Designing a nanobody against YsxB-like protein

How can one binder satisfy both charged and greasy surfaces? This site on YsxB-like protein places strands rich in acidic residues beside helices bearing hydrophobic side chains. Burying the hydrophobic parts usually pays, but any charge or backbone group shut away from water needs a new partner. Nothing here was tested in the laboratory: all structures and effects on binding are a model's predictions.

Target: MIEATLTENTLDVKGHAGYDKPGKDIVCAAVSILIFTFCEVNKDRLEIETYNADEIAVRFEETVDTSYIKTGFSFMINEYPNNVKFSMSTE

Starting nanobody: QVQLVESGGGLVQAGGSLRLSCAASGFTFRVWRMEWYRQAPGKEREGVASISGRGHGTRYADSVKGRFTISRDNAKNTVYLQMNSLKPEDTAVYYCNVFGLSLDRLVIRYWGQGTQVTVSA

Predicted structure:
């Protein structure tokens, strides 16, 4: 399962979707492109920390618009509730 | 495609200095934490130093603190390891690495080919 947690200035993402085999997992691919795009669009206002091979945290300035990430994860949890978990902390 | 290419290794006498470079391409270098690892013969690969995307957060293995300095140049997409007061036990292949996003695994670690550092007594 992919677990994503969003705060005012962090997005923590960990785990694996477990929908299909590596190289064929469309759920991992969908989550990855959401994160890639978010990081690229906002690259002047963020940096990425790594804890291990299964977890990253994006730290970003509070002025970064996160509506794209919220919307994208809302689609994912609606379509793949057994593979993706999304939560917001101290909203 | 992510590529990491180390250089600057060589043979040096104990007490000497070397500066390693790792040229990076294929990803947005300035947002990612970069790391140096090393592997001595017969030993497991061990972490040496790491630096945050903006360069403000550094970490060092206890065995190299005060002797090694990690730095980065985000304009040149290059991370450096300045190694001073070298000891024979610093002899190893030195690798740079970065974690990145992968479409099929979420997170993957990319490694360079390594550069040999040999410190003679």
């Amino acid at each position: 399962m992919i677990e994503a947690t969003l705060t005012e200035n962090t997005l923590d993402v960990k785990g694996h979707a477990g929908y299909d085999k590596p190289g064929k997992d469309i759920v991992c691919a969908a989550v990855s492109i959401l994160i890639f795009t978010f990081c690229e669009v906002n690259k002047d206002r963020l940096e990425i920390e790594t804890y291990n091979a299964d977890e990253i945290a994006v730290r970003f300035e509070e002025t970064v618009d996160t509506s794209y990430i919220k919307t994208g994860f809302s689609f994912m949890i609606n379509e793949y509730p057994n593979n993706v978990k999304f939560s917001m902390s101290t909203e | 495609q992510v590529q990491l290419v180390e250089s600057g290794g060589g043979l040096v006498q104990a007490g000497g200095s070397l500066r390693l470079s790792c040229a990076a391409s294929g990803f947005t270098f300035r947002v990612w934490r970069m790391e140096w690892y090393r592997q001595a013969p017969g030993k497991e690969r061990e972490g040496v130093a790491s630096i945050s995307g903006r360069g403000h957060g550094t970490r060092y293995a206890d065995s190299v603190k005060g002797r090694f300095t990690i730095s980065r140049d985000n304009a040149k997409n290059t991370v450096y390891l300045q190694m001073n007061s070298l000891k024979p036990e610093d002899t190893a292949v030195y690798y740079c690495n970065v974690f990145g996003l992968s479409l099929d695994r979420l997170v993957i670690r990319y490694w360079g080919q390594g550069t040999q550092v040999t410190v003679s007594a």

Residues are numbered sequentially along each chain, with no antibody numbering scheme. Every mutation is in the binder, and each round is built on and compared with the reference, the best design so far.

Round 1. What does S52R do in CDR2? Result: predicted affinity decreases. The serine only grazes the target's E47 and E49. Arginine looks like a natural partner for these acids, but the variant has no reliable pose, so contacts cannot explain the loss.

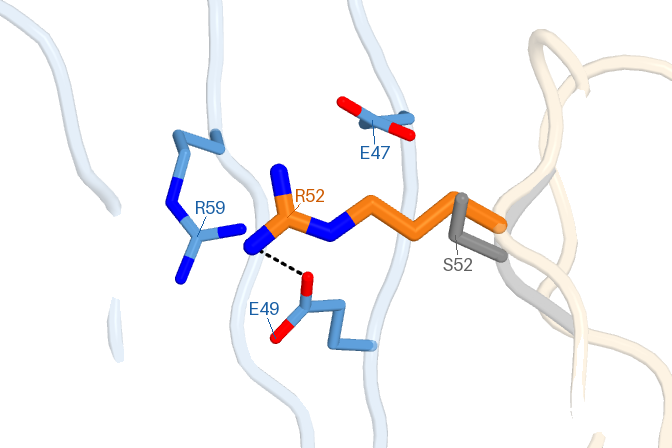
S52R near target E47, E49 and R59, with the old side chain gray, the new one orange and target residues blue, as in all close-ups. Each close-up shows one of several predicted models, with close polar atoms joined by dashes; only those that persist from model to model count as bonds in the text.

Round 2. How do R54S in CDR2 and D104S and V107L in CDR3 fare together? Result: the calculation disfavors them. Originally, R54 lies against target E47, D104 against target G23, and V107 against target A53 and I56. The new pose is uncertain, and no single mutation can be blamed.

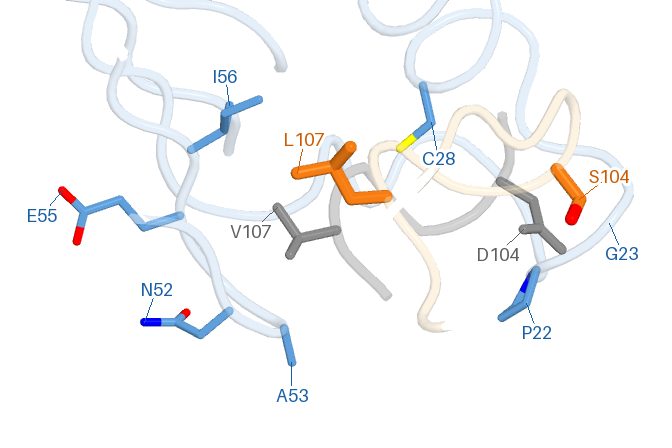
V107L and D104S with target P22, G23, A53 and I56.

Round 3. What follows from F99L, L101R and L106Y, all in CDR3? Result: they are predicted to diminish binding greatly. F99 had covered target T50, N52 and A53, L101 had touched target I35, F36 and I56, and L106 had met target V13. A charge in that hydrophobic setting may be costly, though there is no dependable pose to check.

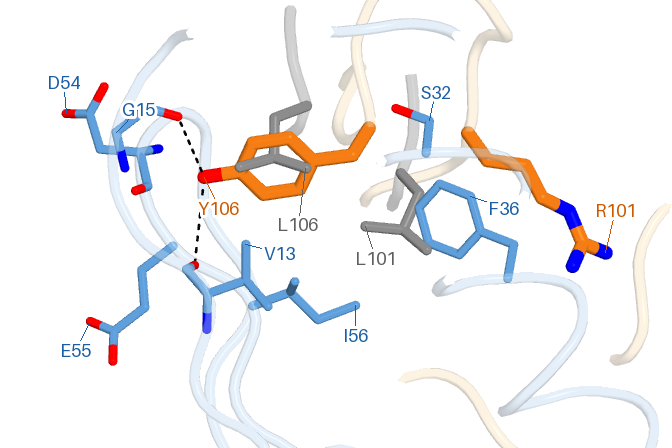
L106Y and L101R with target V13, F36 and I56.

Round 4. What if S52R comes with L106I and V107T? Result: predicted affinity increases, and this design becomes the reference. R52 forms salt bridges with target E47 and E49, despite the target's R59 nearby. I106 extends beyond target V13 to K14, D54, E55 and I56. T107 hydrogen-bonds to the target backbone at N52, D54 and E55, using a hydroxyl that valine lacks. Meanwhile, binder R33 trades its salt bridge with target E49 for contacts with target T50 and Y51, and binder L101 leaves target I35. Since S52R alone was disfavored, the gain probably depends on one or both CDR3 mutations.

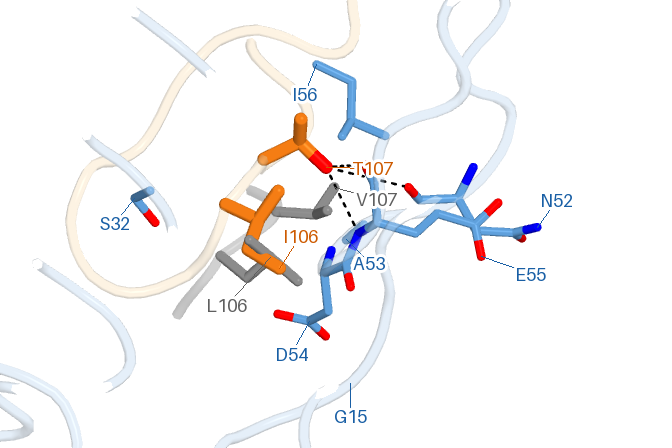
L106I and V107T with target N52, D54, E55 and I56.

Round 5. Does L101I make a difference? Result: predicted affinity is essentially unchanged, so leucine stays. Both isomers rest on target F36, which suggests that this contact is indifferent to where the side chain branches.

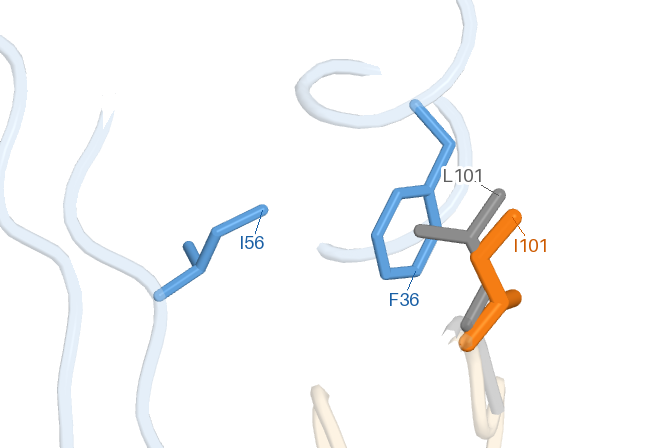
L101I with target F36 and I56.

Round 6. What happens with R54W in CDR2? Result: it is predicted to boost binding and joins the reference. The arginine lay against target E47 without a salt bridge. Tryptophan covers both D44 and E47 of the target and hydrogen-bonds to its L46 backbone, while binder H56 gains a hydrogen bond to E47. A broad ring with an NH donor seems to suit this acidic edge better than the charge did.

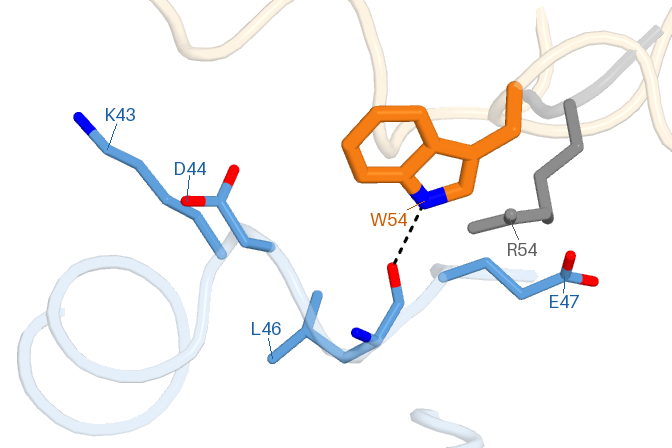
R54W with target D44, L46 and E47.

Round 7. And G53Y, next door? Result: the calculation strongly disfavors it. Glycine makes only glancing contact with target E47, and the tyrosine variant cannot be placed with confidence. The ring may crowd the site, or the loop may need glycine's backbone freedom.

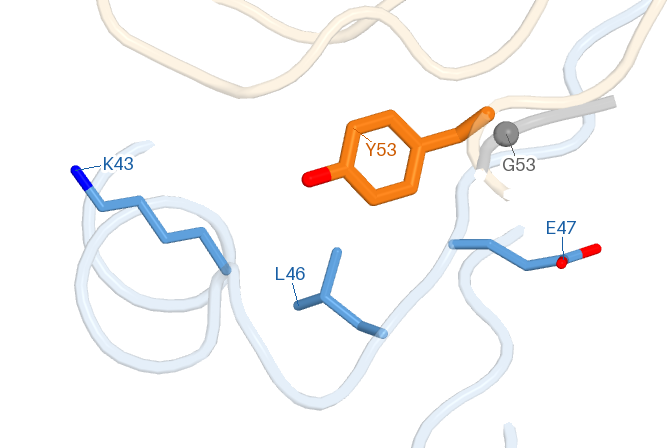
G53Y overlaid on the reference pose, with target K43, L46 and E47.

Round 8. How does L101P affect CDR3? Result: predicted affinity increases, and the proline is carried forward. Like leucine, it sits against target F36. Binder W32 now reaches F36 too, although binder T107 stops packing against target E55. The compact ring may leave room for W32 or steady the loop, in ways that neither leucine nor isoleucine can.

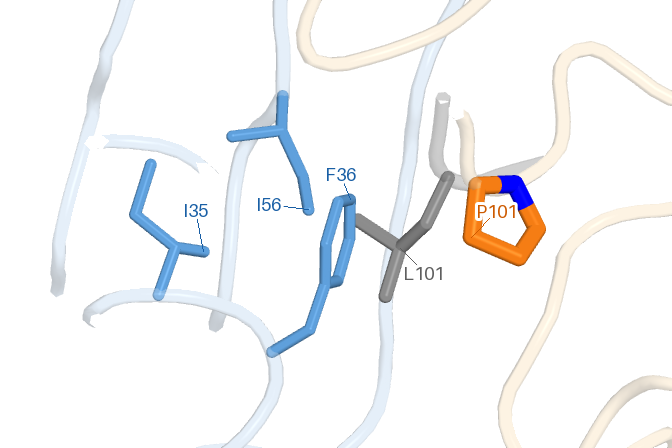
L101P with target I35, F36 and I56.

Round 9. What about S102L at the following position? Result: predicted affinity decreases sharply. Serine just brushes target S32 and F36, and leucine yields no trustworthy pose. A lightly touching residue may still have no space to grow.

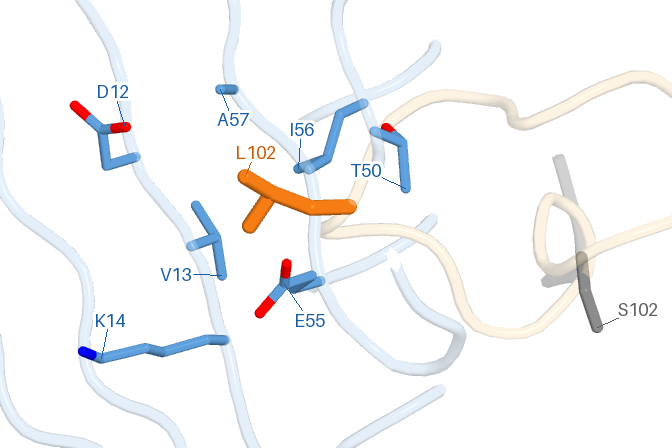
S102L overlaid on the reference pose, with target V13, T50, E55 and I56.

Round 10. What is the effect of D104G? Result: a large drop in predicted affinity. The aspartate nestles against target G23 and hydrogen-bonds to its backbone. Glycine removes that side chain and may loosen CDR3, either of which could account for the variant's uncertain pose.

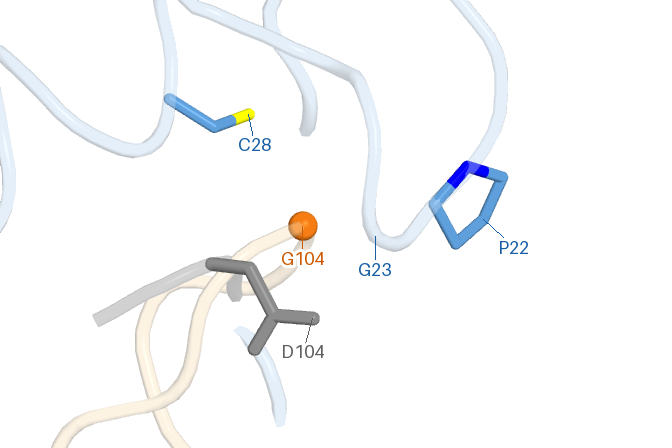
D104G overlaid on the reference pose, with target P22, G23 and C28.

Round 11. How does the set R52Q, F99V and D104W compare? Result: it is heavily disfavored by the calculation. It removes the charge paired with target E47 and E49, the ring covering target T50 through A53, and the aspartate at target G23. Without a reliable pose, these losses cannot be weighed separately.

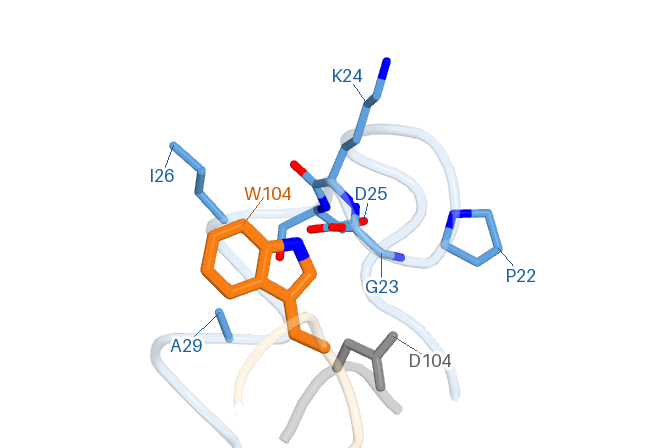
D104W with target P22, G23, K24 and D25.

Round 12. Does V31T matter in CDR1? Result: predicted binding holds about level, and valine is retained. The similarly shaped threonine keeps the packing on target K43, L46 and I48 and the backbone hydrogen bond with I48, though binder H56 no longer packs on target E47. Shape seems to count more than polarity here.

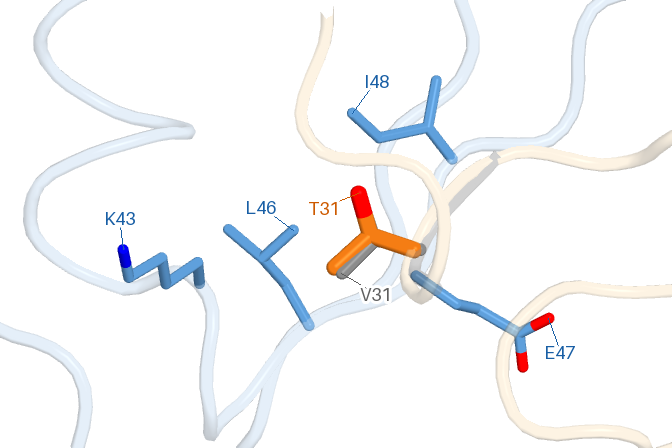
V31T with target K43, L46 and I48.

Round 13. What does I106D bring? Result: it is predicted to diminish binding severely. In the current reference, isoleucine lies against target D54 and I56, with its backbone bonded to target S32. The variant's pose is unresolved, but a carboxylate would plausibly be repelled by D54 and poorly accommodated by I56.

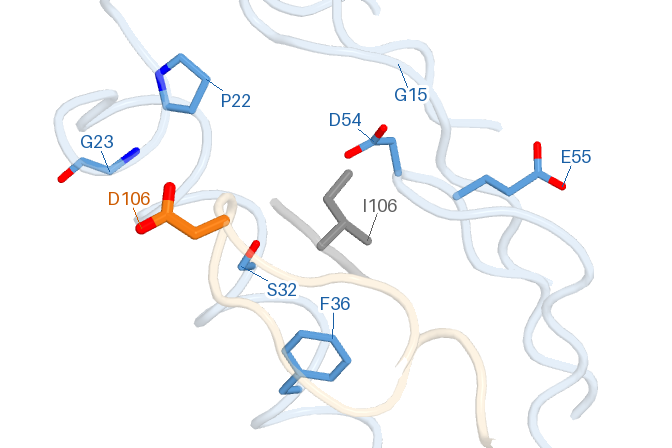
I106D overlaid on the reference pose, with target S32, F36, D54 and E55.

Round 14. How is G53T received? Result: predicted affinity decreases markedly. Threonine, like glycine, hardly meets target E47. Binder W54 gains packing on target R45 and L46, but binder H56 loses its hold on E47. Taken with round 7, this suggests that a side chain here disturbs CDR2.

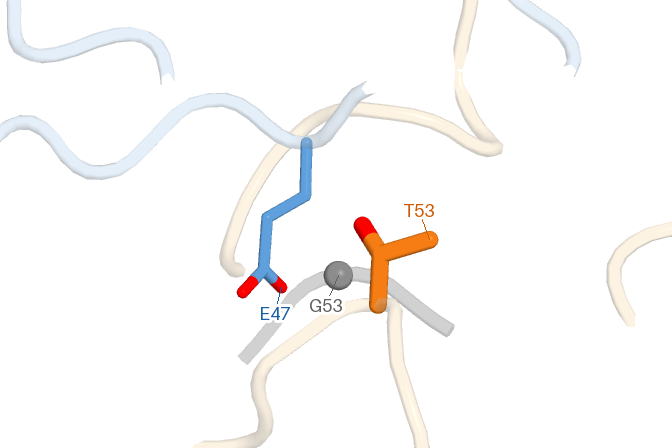
G53T with target E47.

Round 15. What comes of W54F, L103Q and T107K? Result: the calculation disfavors them by a wide margin. Phenylalanine lacks the NH available to the target's L46 backbone, glutamine replaces a leucine resting on target S32 and I33, and lysine replaces the threonine bonded to the backbone around target D54. Any of these could contribute, and no credible pose emerges.

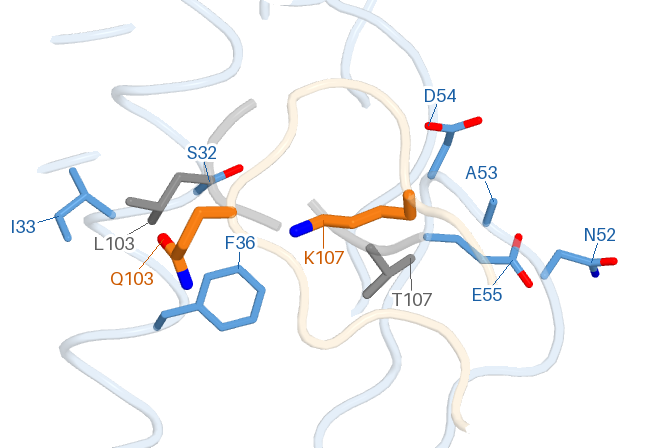
T107K and L103Q overlaid on the reference pose, with target S32, I33, N52 and D54.

Round 16. Where do R52H, L103R and D104Q lead? Result: predicted affinity falls steeply. The pose is again undetermined. The shorter, mostly neutral histidine may fail to bridge target E47 and E49, arginine brings charge toward target I33, and glutamine alters the contact with target G23.

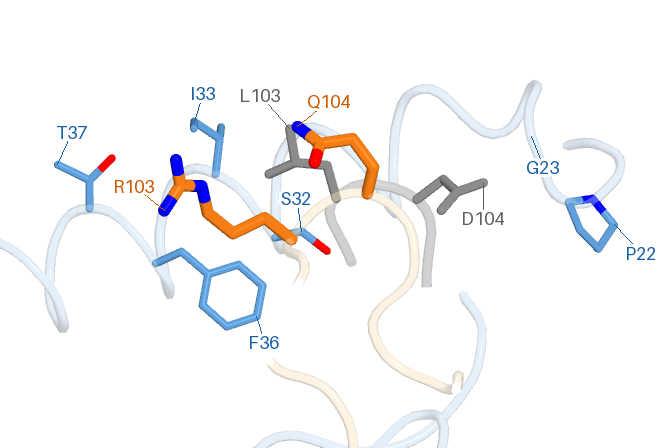
L103R and D104Q overlaid on the reference pose, with target G23, S32 and I33.

Round 17. What about T28K, G53N and L103F? Result: together they are predicted to weaken binding substantially. T28 in CDR1 had hydrogen-bonded to target E40 and touched target K43, which could repel a lysine. The other mutations fill the CDR2 glycine position and enlarge the residue facing target S32 and I33. No firm pose is available to distinguish these explanations.

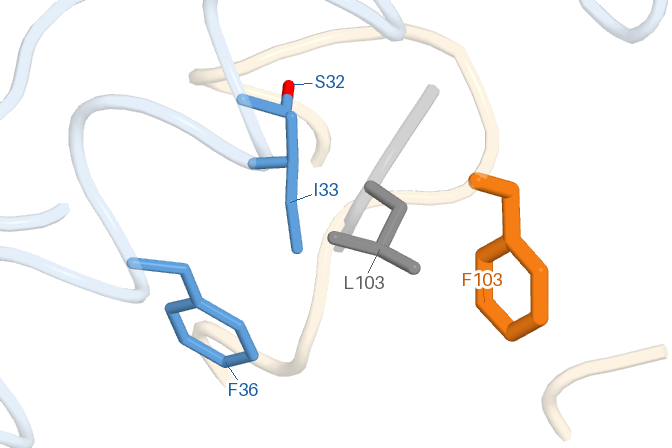
L103F with target S32, I33 and F36.

The best design overall comes from round 8 and carries S52R, R54W, L101P, L106I and V107T. Its interface is modelled with confidence, and the calculation favors it far above the start.

Final nanobody: QVQLVESGGGLVQAGGSLRLSCAASGFTFRVWRMEWYRQAPGKEREGVASIRGWGHGTRYADSVKGRFTISRDNAKNTVYLQMNSLKPEDTAVYYCNVFGPSLDRITIRYWGQGTQVTVSA

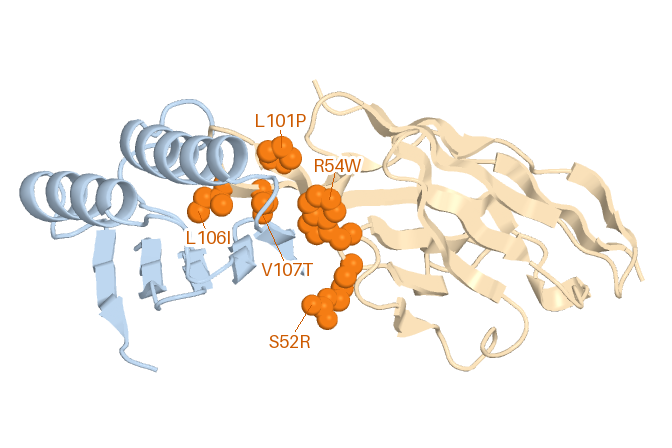
The final complex, with the target pale blue, the binder pale orange and side chains that differ from the start as orange spheres.

So what does this target want? Along its acidic strand, the predictions favor backbone pairing from binder positions 31 and 33 to target I48, with valine or threonine at 31. They favor tryptophan at binder position 54, and arginine at 52 when accompanied by I106 and T107. That CDR3 pair offers hydrophobic packing against target I56 and hydrogen bonds to the backbone around target D54.

Toward the helices and the adjoining loop, the predictions favor binder P101 and W32 against target F36, and aspartate at 104 against target G23. Binder T28, F99 and L103 also carry the modelled interface, but were changed only in combinations, so their individual importance is less certain.

The predictions argue against adding a side chain at binder G53, putting leucine at 102, stripping D104 to glycine or placing an acid at 106. They also suggest that complementary charge alone is insufficient, and that each polar group needs surroundings that hold it against its partner.